# Substitutions in a minibinder against a Pseudomonas histidine kinase

Target, a Pseudomonas histidine kinase (possibly a single domain): MHQPYVLIHQARPSHQILLHQACNALGVFDVRVTDGLTELNACLARRGSADLLILDHSMNDGLTVLEHIERNRSSRALLFVGRASSHRPDLAKEAQRRGLWVLADLPWPLPVLRWQQALQRIQRVTSPTHAR

Starting binder: QSELEALVAEFVKQVFKNPDSDYAKFLQEYLSKRAARRGKRSPKQKLTQEELQQAFAEIIREDGDEDEAIELVPQLLEFARAFAQ

In silico complex, binder last:
Amino acid sequence: MHQPYVLIHQARPSHQILLHQACNALGVFDVRVTDGLTELNACLARRGSADLLILDHSMNDGLTVLEHIERNRSSRALLFVGRASSHRPDLAKEAQRRGLWVLADLPWPLPVLRWQQALQRIQRVTSPTHAR
Amino acid sequence: QSELEALVAEFVKQVFKNPDSDYAKFLQEYLSKRAARRGKRSPKQKLTQEELQQAFAEIIREDGDEDEAIELVPQLLEFARAFAQ
């Protein structure tokens, strides 16, 4: 079965570890964890695009990342985890305004059923039956 | 001795029931890399299960206060058990 390519961009190592396991628990194994914006950008440049980019909702340079994704079509879908910054626009709403596909916007601790539904959606979209 | 250490030990035990699984390989590499940064050890050296437990507990404690960290490990265990079937 074709695997969705998933990038995890989270500031905290514990969140990186948890999200990687949460993907593997649903049979998604083509997963890369990134340790900062430089590594994220390098991963996006190297493989062209991701099927899912899991973003830290509190990240400092969130609008810059959204602009890059919008300009370069760097990921098919986005998923935000965590709490939005109170000092800036909600990144998930901003992504939607820019026409990006926001698959989900999830809090910590991770809601198991919503996570499962989100991963199942991206798995179906990346299936050879539905892909060109 | 602590509640965190007991939870981490159970998580590592659960993961390494299948040491050849993709997640076990990821976790070994991830924790070995971070241990190497701290101790100047070779990043290719495999950690024992006890060393993996200690490295993981240290990461969890450093990420936030111990109470928040204690809530994260049960969720890791939930994912390991619920989706292994």

All structures and binding outcomes here were predicted by computation, not measured.

## G64->H

Binder G64, in a loop, only grazed target R12. Predicted binding strength for the G64->H candidate was higher than for the starting design, and it became the baseline. Histidine hydrogen-bonded to target R12 and S14 and lay against R12 and H15. These additions probably outweighed the losses, which included the salt bridge from binder R34 to target D35.

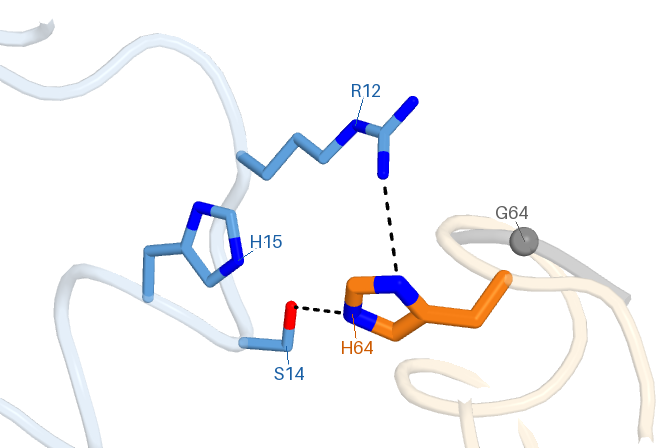
G64->H, with the old residue in gray, the new side chain in orange, and target R12, S14 and H15 in blue. In every panel, a dashed line is a polar contact in that particular model; the text counts only contacts that most of the models share.

## D63->N

Binder D63, in helix 3, touched target R12 and S14, hydrogen-bonding to the side chain and backbone of S14 and, through its own backbone, to R12. Modelled binding with D63->N worsened. Asparagine kept only the backbone bond to target R12, suggesting that S14 was better served by a charged carboxylate with two acceptor oxygens.

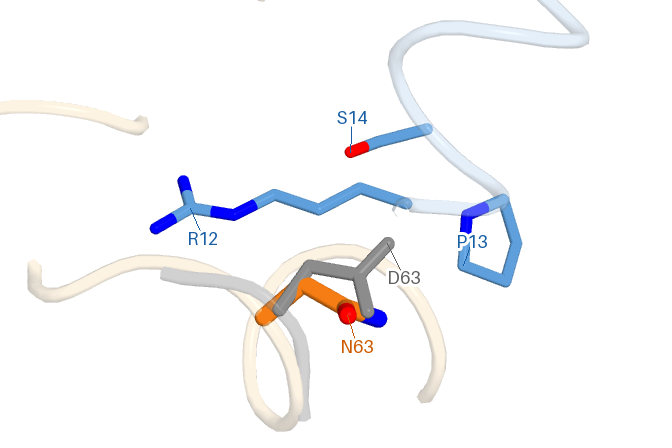
D63->N beside target R12, P13 and S14.

## D63->I

The same binder aspartate, bonded to target R12 and S14, was changed to isoleucine. Following D63->I, the binder was expected to bind far less tightly. No reliable bound arrangement emerged, so contacts could not be assigned. A hydrocarbon side chain presumably could not replace the hydrogen bonds to target S14.

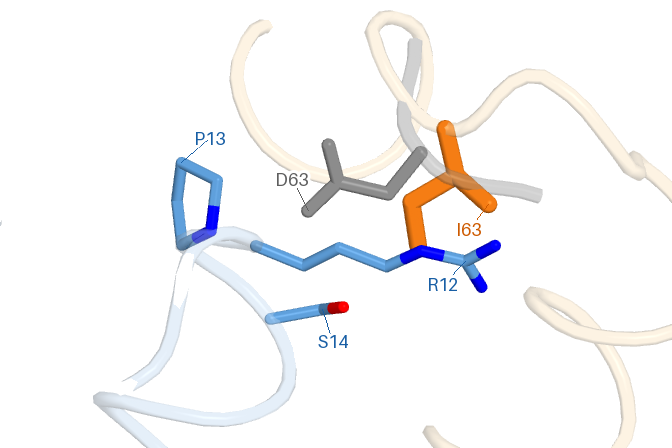
D63->I with target R12, P13 and S14.

## L76->R

Binder L76, in helix 4, rested on target L18. Computed binding strength for the L76->R candidate was far lower than for the baseline. Arginine still touched target L18 and made hydrogen bonds with the S14 backbone and Q21, while binder Q75 lost contact with L18. Placing a charge on this hydrophobic patch likely cost more than the bonds returned.

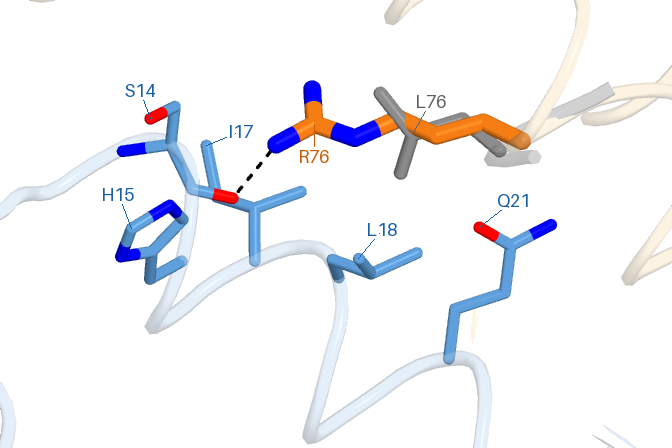
L76->R among target S14, H15, I17, L18 and Q21.

## L72->T

Binder L72, a turn earlier in helix 4, sat against target L18 and W108. Predicted binding with L72->T worsened sharply. Threonine scarcely reached target L18 and lost W108, probably being too short and polar to cover them.

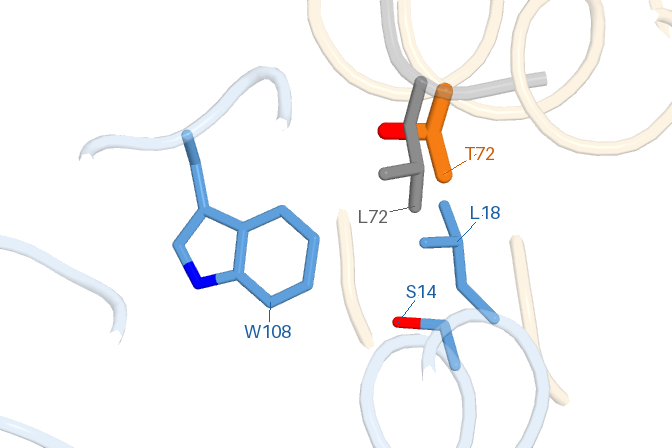
L72->T near target S14, L18 and W108.

## F11->Y

Binder F11, in helix 1, leaned on target Q21. Following F11->Y, the binder was predicted to bind more tightly, and the substitution joined the baseline. Tyrosine hydrogen-bonded to target Q21, its hydroxyl plausibly suiting the amide better than a bare ring had. Other contacts shifted too: binder F26 gained target I17, while binder Y23 lost its bond to that residue's backbone.

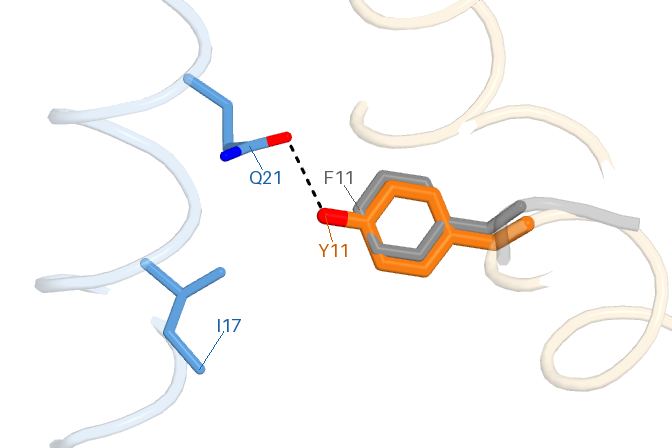
F11->Y with target I17 and Q21.

## I59->F

Binder I59, in helix 3, contacted target P13 and S14. Modelled binding strength for the I59->F candidate fell far below the baseline's. Phenylalanine additionally reached target I17, but binder Y30 lost target P13 and its hydrogen bond to Q16, and binder F26 lost target V33. The larger ring may have crowded helix 2 out of position.

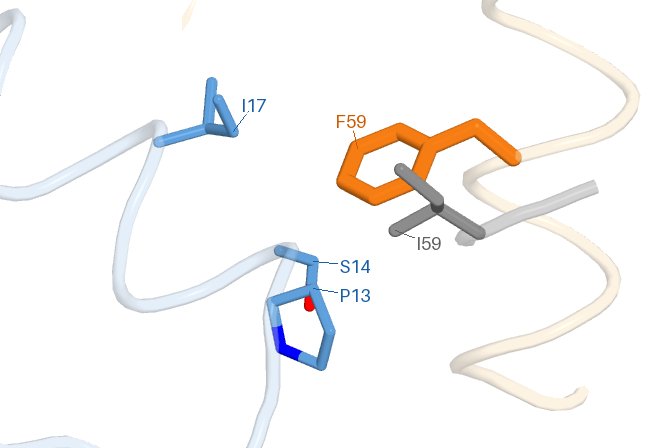
I59->F beside target P13, S14 and I17.

## F83->D

Binder F83, near the end of helix 4, lay across target N24, A25 and F29. Computed binding with F83->D improved, making this candidate the baseline. Aspartate gave up target F29, kept N24 and A25, and hydrogen-bonded to Q21. Binder Y23 also recovered its bond to the target I17 backbone. An acceptor for target Q21 was apparently worth more here than aromatic bulk.

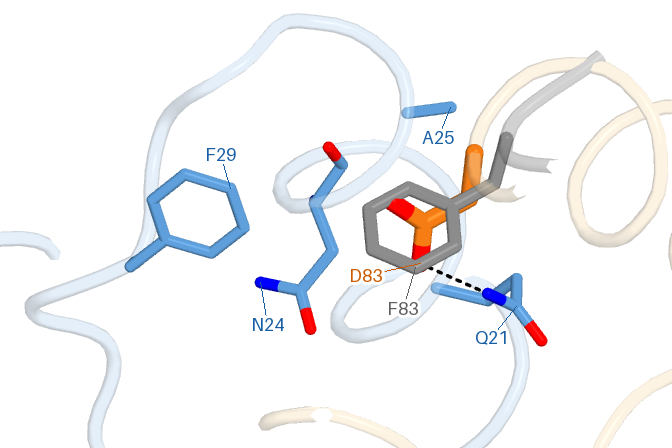
F83->D among target Q21, N24, A25 and F29.

## Q14->I

Binder Q14, in helix 1, had no lasting contact with the target. Following Q14->I, the binder was expected to bind about as tightly as the baseline, which was retained. Isoleucine did not engage the target either, which probably explained the result despite some added contacts elsewhere.

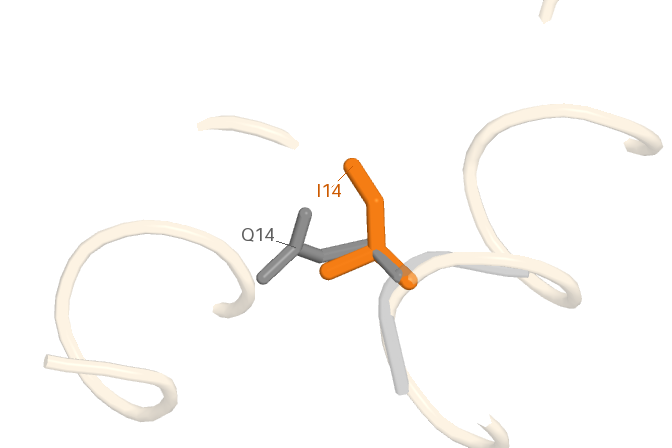
Q14->I, with no target residue near enough to draw.

## I59->W

In the current baseline, binder I59 touched target P13, S14 and I17. Predicted binding strength for the I59->W candidate was much lower than for the baseline. Tryptophan met the same residues, but binder Y30 again lost target P13, and binder D63 lost its packing against target R12 and S14. As with phenylalanine, aromatic bulk seemed to disturb the neighbours.

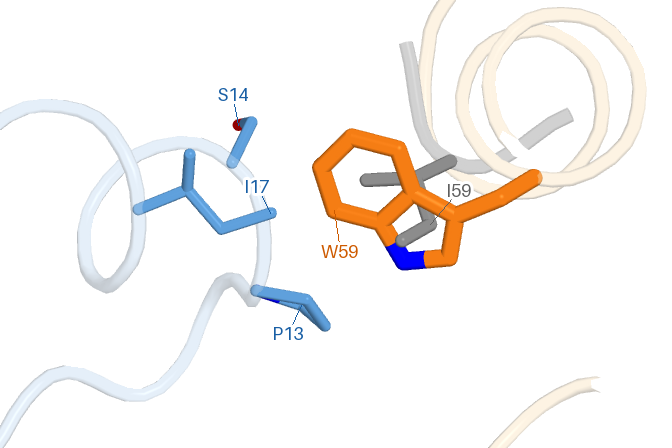
I59->W with target P13, S14 and I17.

## L72->F

Binder L72 still lay against target L18 and W108. Modelled binding with L72->F held, and leucine stayed. Phenylalanine kept both contacts and added target S14 and H15, while binder H64 lost its contact with H15. Together with the threonine result, this suggested that the site needed enough hydrophobic bulk but gained little from more.

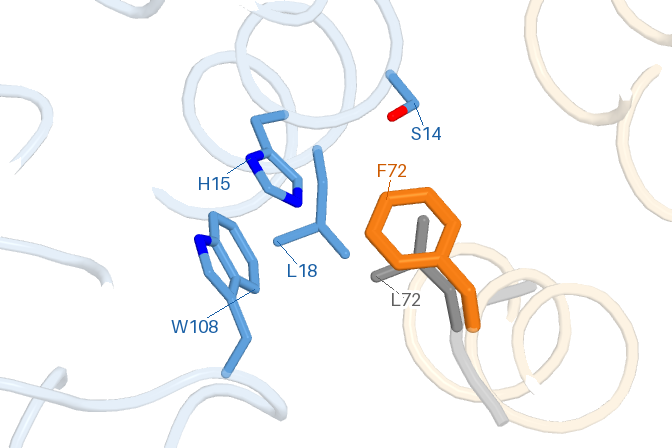
L72->F among target S14, H15, L18 and W108.

## Y23->S

Binder Y23, in helix 2, covered target H20, Q21 and N24 and hydrogen-bonded to the I17 backbone. Following Y23->S, the binder was predicted to bind about as tightly as before, so the baseline stood. Serine formed hydrogen bonds with target Q21 and N24, and binder F26 gained contact with target I17. These may have compensated for the missing ring.

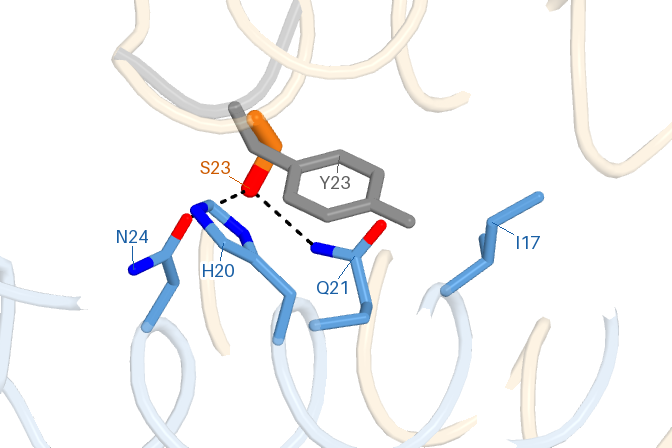
Y23->S near target I17, H20, Q21 and N24.

## D22->S

Binder D22, in helix 2, touched target F29. Computed binding strength for the D22->S candidate was about level with the baseline, and it was not carried forward. Serine made the same contact, which evidently depended little on charge.

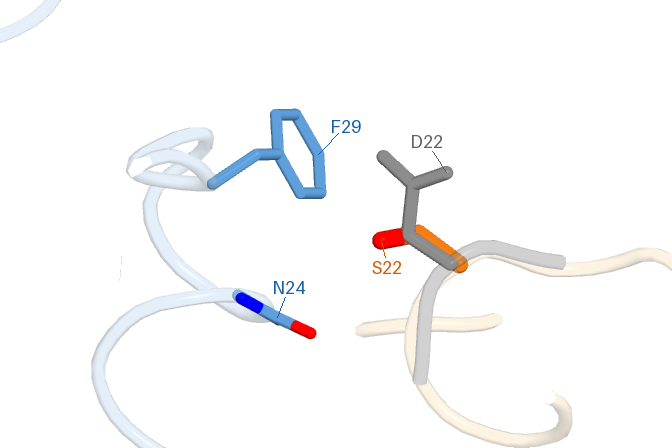
D22->S beside target N24 and F29.

## I60->M

Binder I60, in helix 3, only brushed target S14. Predicted binding with I60->M held, leaving the baseline unchanged. Methionine settled against target S14, while binder L72 lost target W108, so gain and loss may have cancelled.

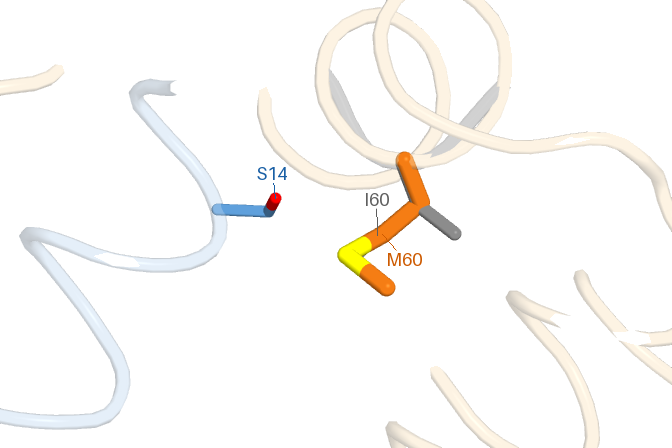
I60->M next to target S14.

## S2->T

Binder S2, at the start of helix 1, made no persistent target contact. Following S2->T, the binder was expected to bind about as tightly as the baseline, and serine was kept. Threonine also stayed out of the interface, the likely reason it made little difference.

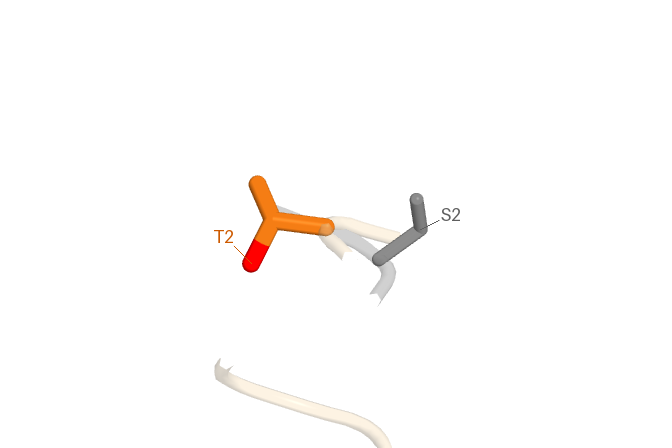
S2->T, with no target residue within drawing range.

## E71->Q

Binder E71, in helix 4, rested against target P109. Modelled binding strength for the E71->Q candidate roughly matched the baseline, which remained in place. Glutamine only skimmed target P109, suggesting that neither this contact nor the charge contributed much.

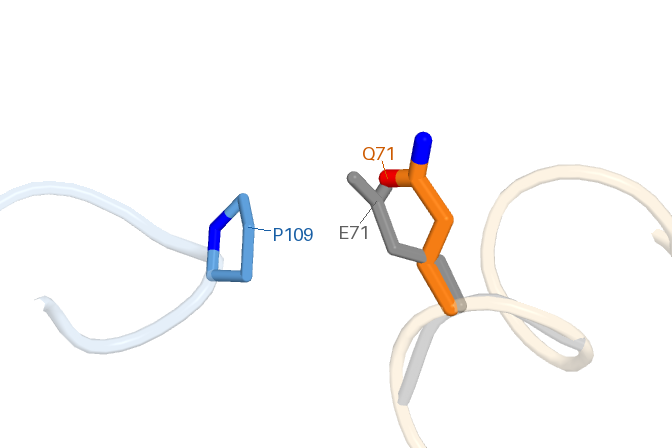
E71->Q beside target P109.

## H64->Q

Binder H64, in its loop, hydrogen-bonded to target R12 and S14 and touched H15. Computed binding with H64->Q held, and histidine was retained. Glutamine hydrogen-bonded to target S14 and H15, and binder E68 formed a salt bridge with target R12. Either polar side chain seemed able to supply bonds that glycine had lacked.

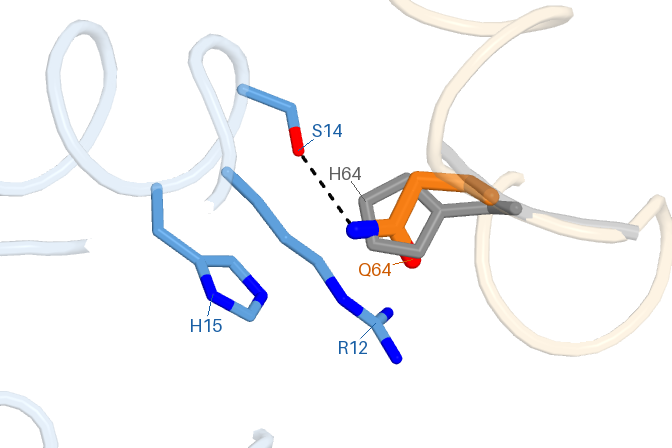
H64->Q with target R12, S14 and H15.

## G64->H + F11->Y + F83->D

The best design carried G64->H + F11->Y + F83->D. It was predicted to bind far better than the starting binder, and its interface was modelled with confidence.

Final binder: QSELEALVAEYVKQVFKNPDSDYAKFLQEYLSKRAARRGKRSPKQKLTQEELQQAFAEIIREDHDEDEAIELVPQLLEFARADAQ

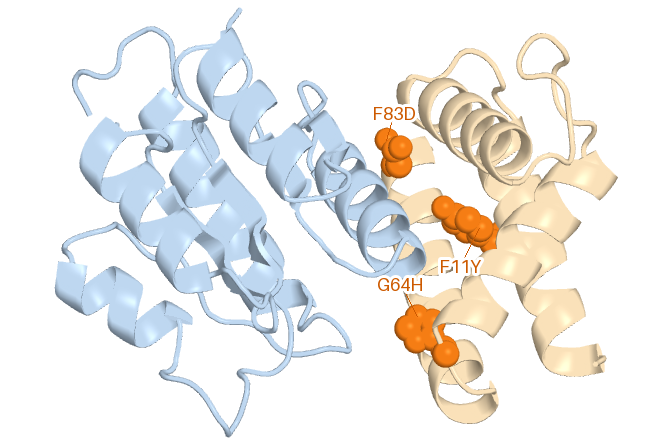
The final complex, with the target pale blue, the binder pale orange and the side chains from G64->H + F11->Y + F83->D as orange spheres.

The predictions favored hydrophobic cover over the middle of the site. Binder L27, Y30, F56, I59 and L76 surrounded target I17, while binder L72, L76 and F79 covered target L18. Of these, only positions 59, 72 and 76 were varied. Isoleucine suited 59, leucine or phenylalanine suited 72, and leucine suited 76.

Around that patch, the predictions favored hydrogen bonds. Target R12, S14 and H15 were best met by aspartate at binder position 63 and histidine or glutamine at 64, and target Q21 by tyrosine at binder position 11 and aspartate at 83. Binder positions 2, 14, 22, 23, 60 and 71 each tolerated the one substitution tried.

The changes to avoid in the binder, by these predictions, were loss of the carboxylate at 63, aromatic bulk at 59, a small polar residue at 72 and arginine at 76.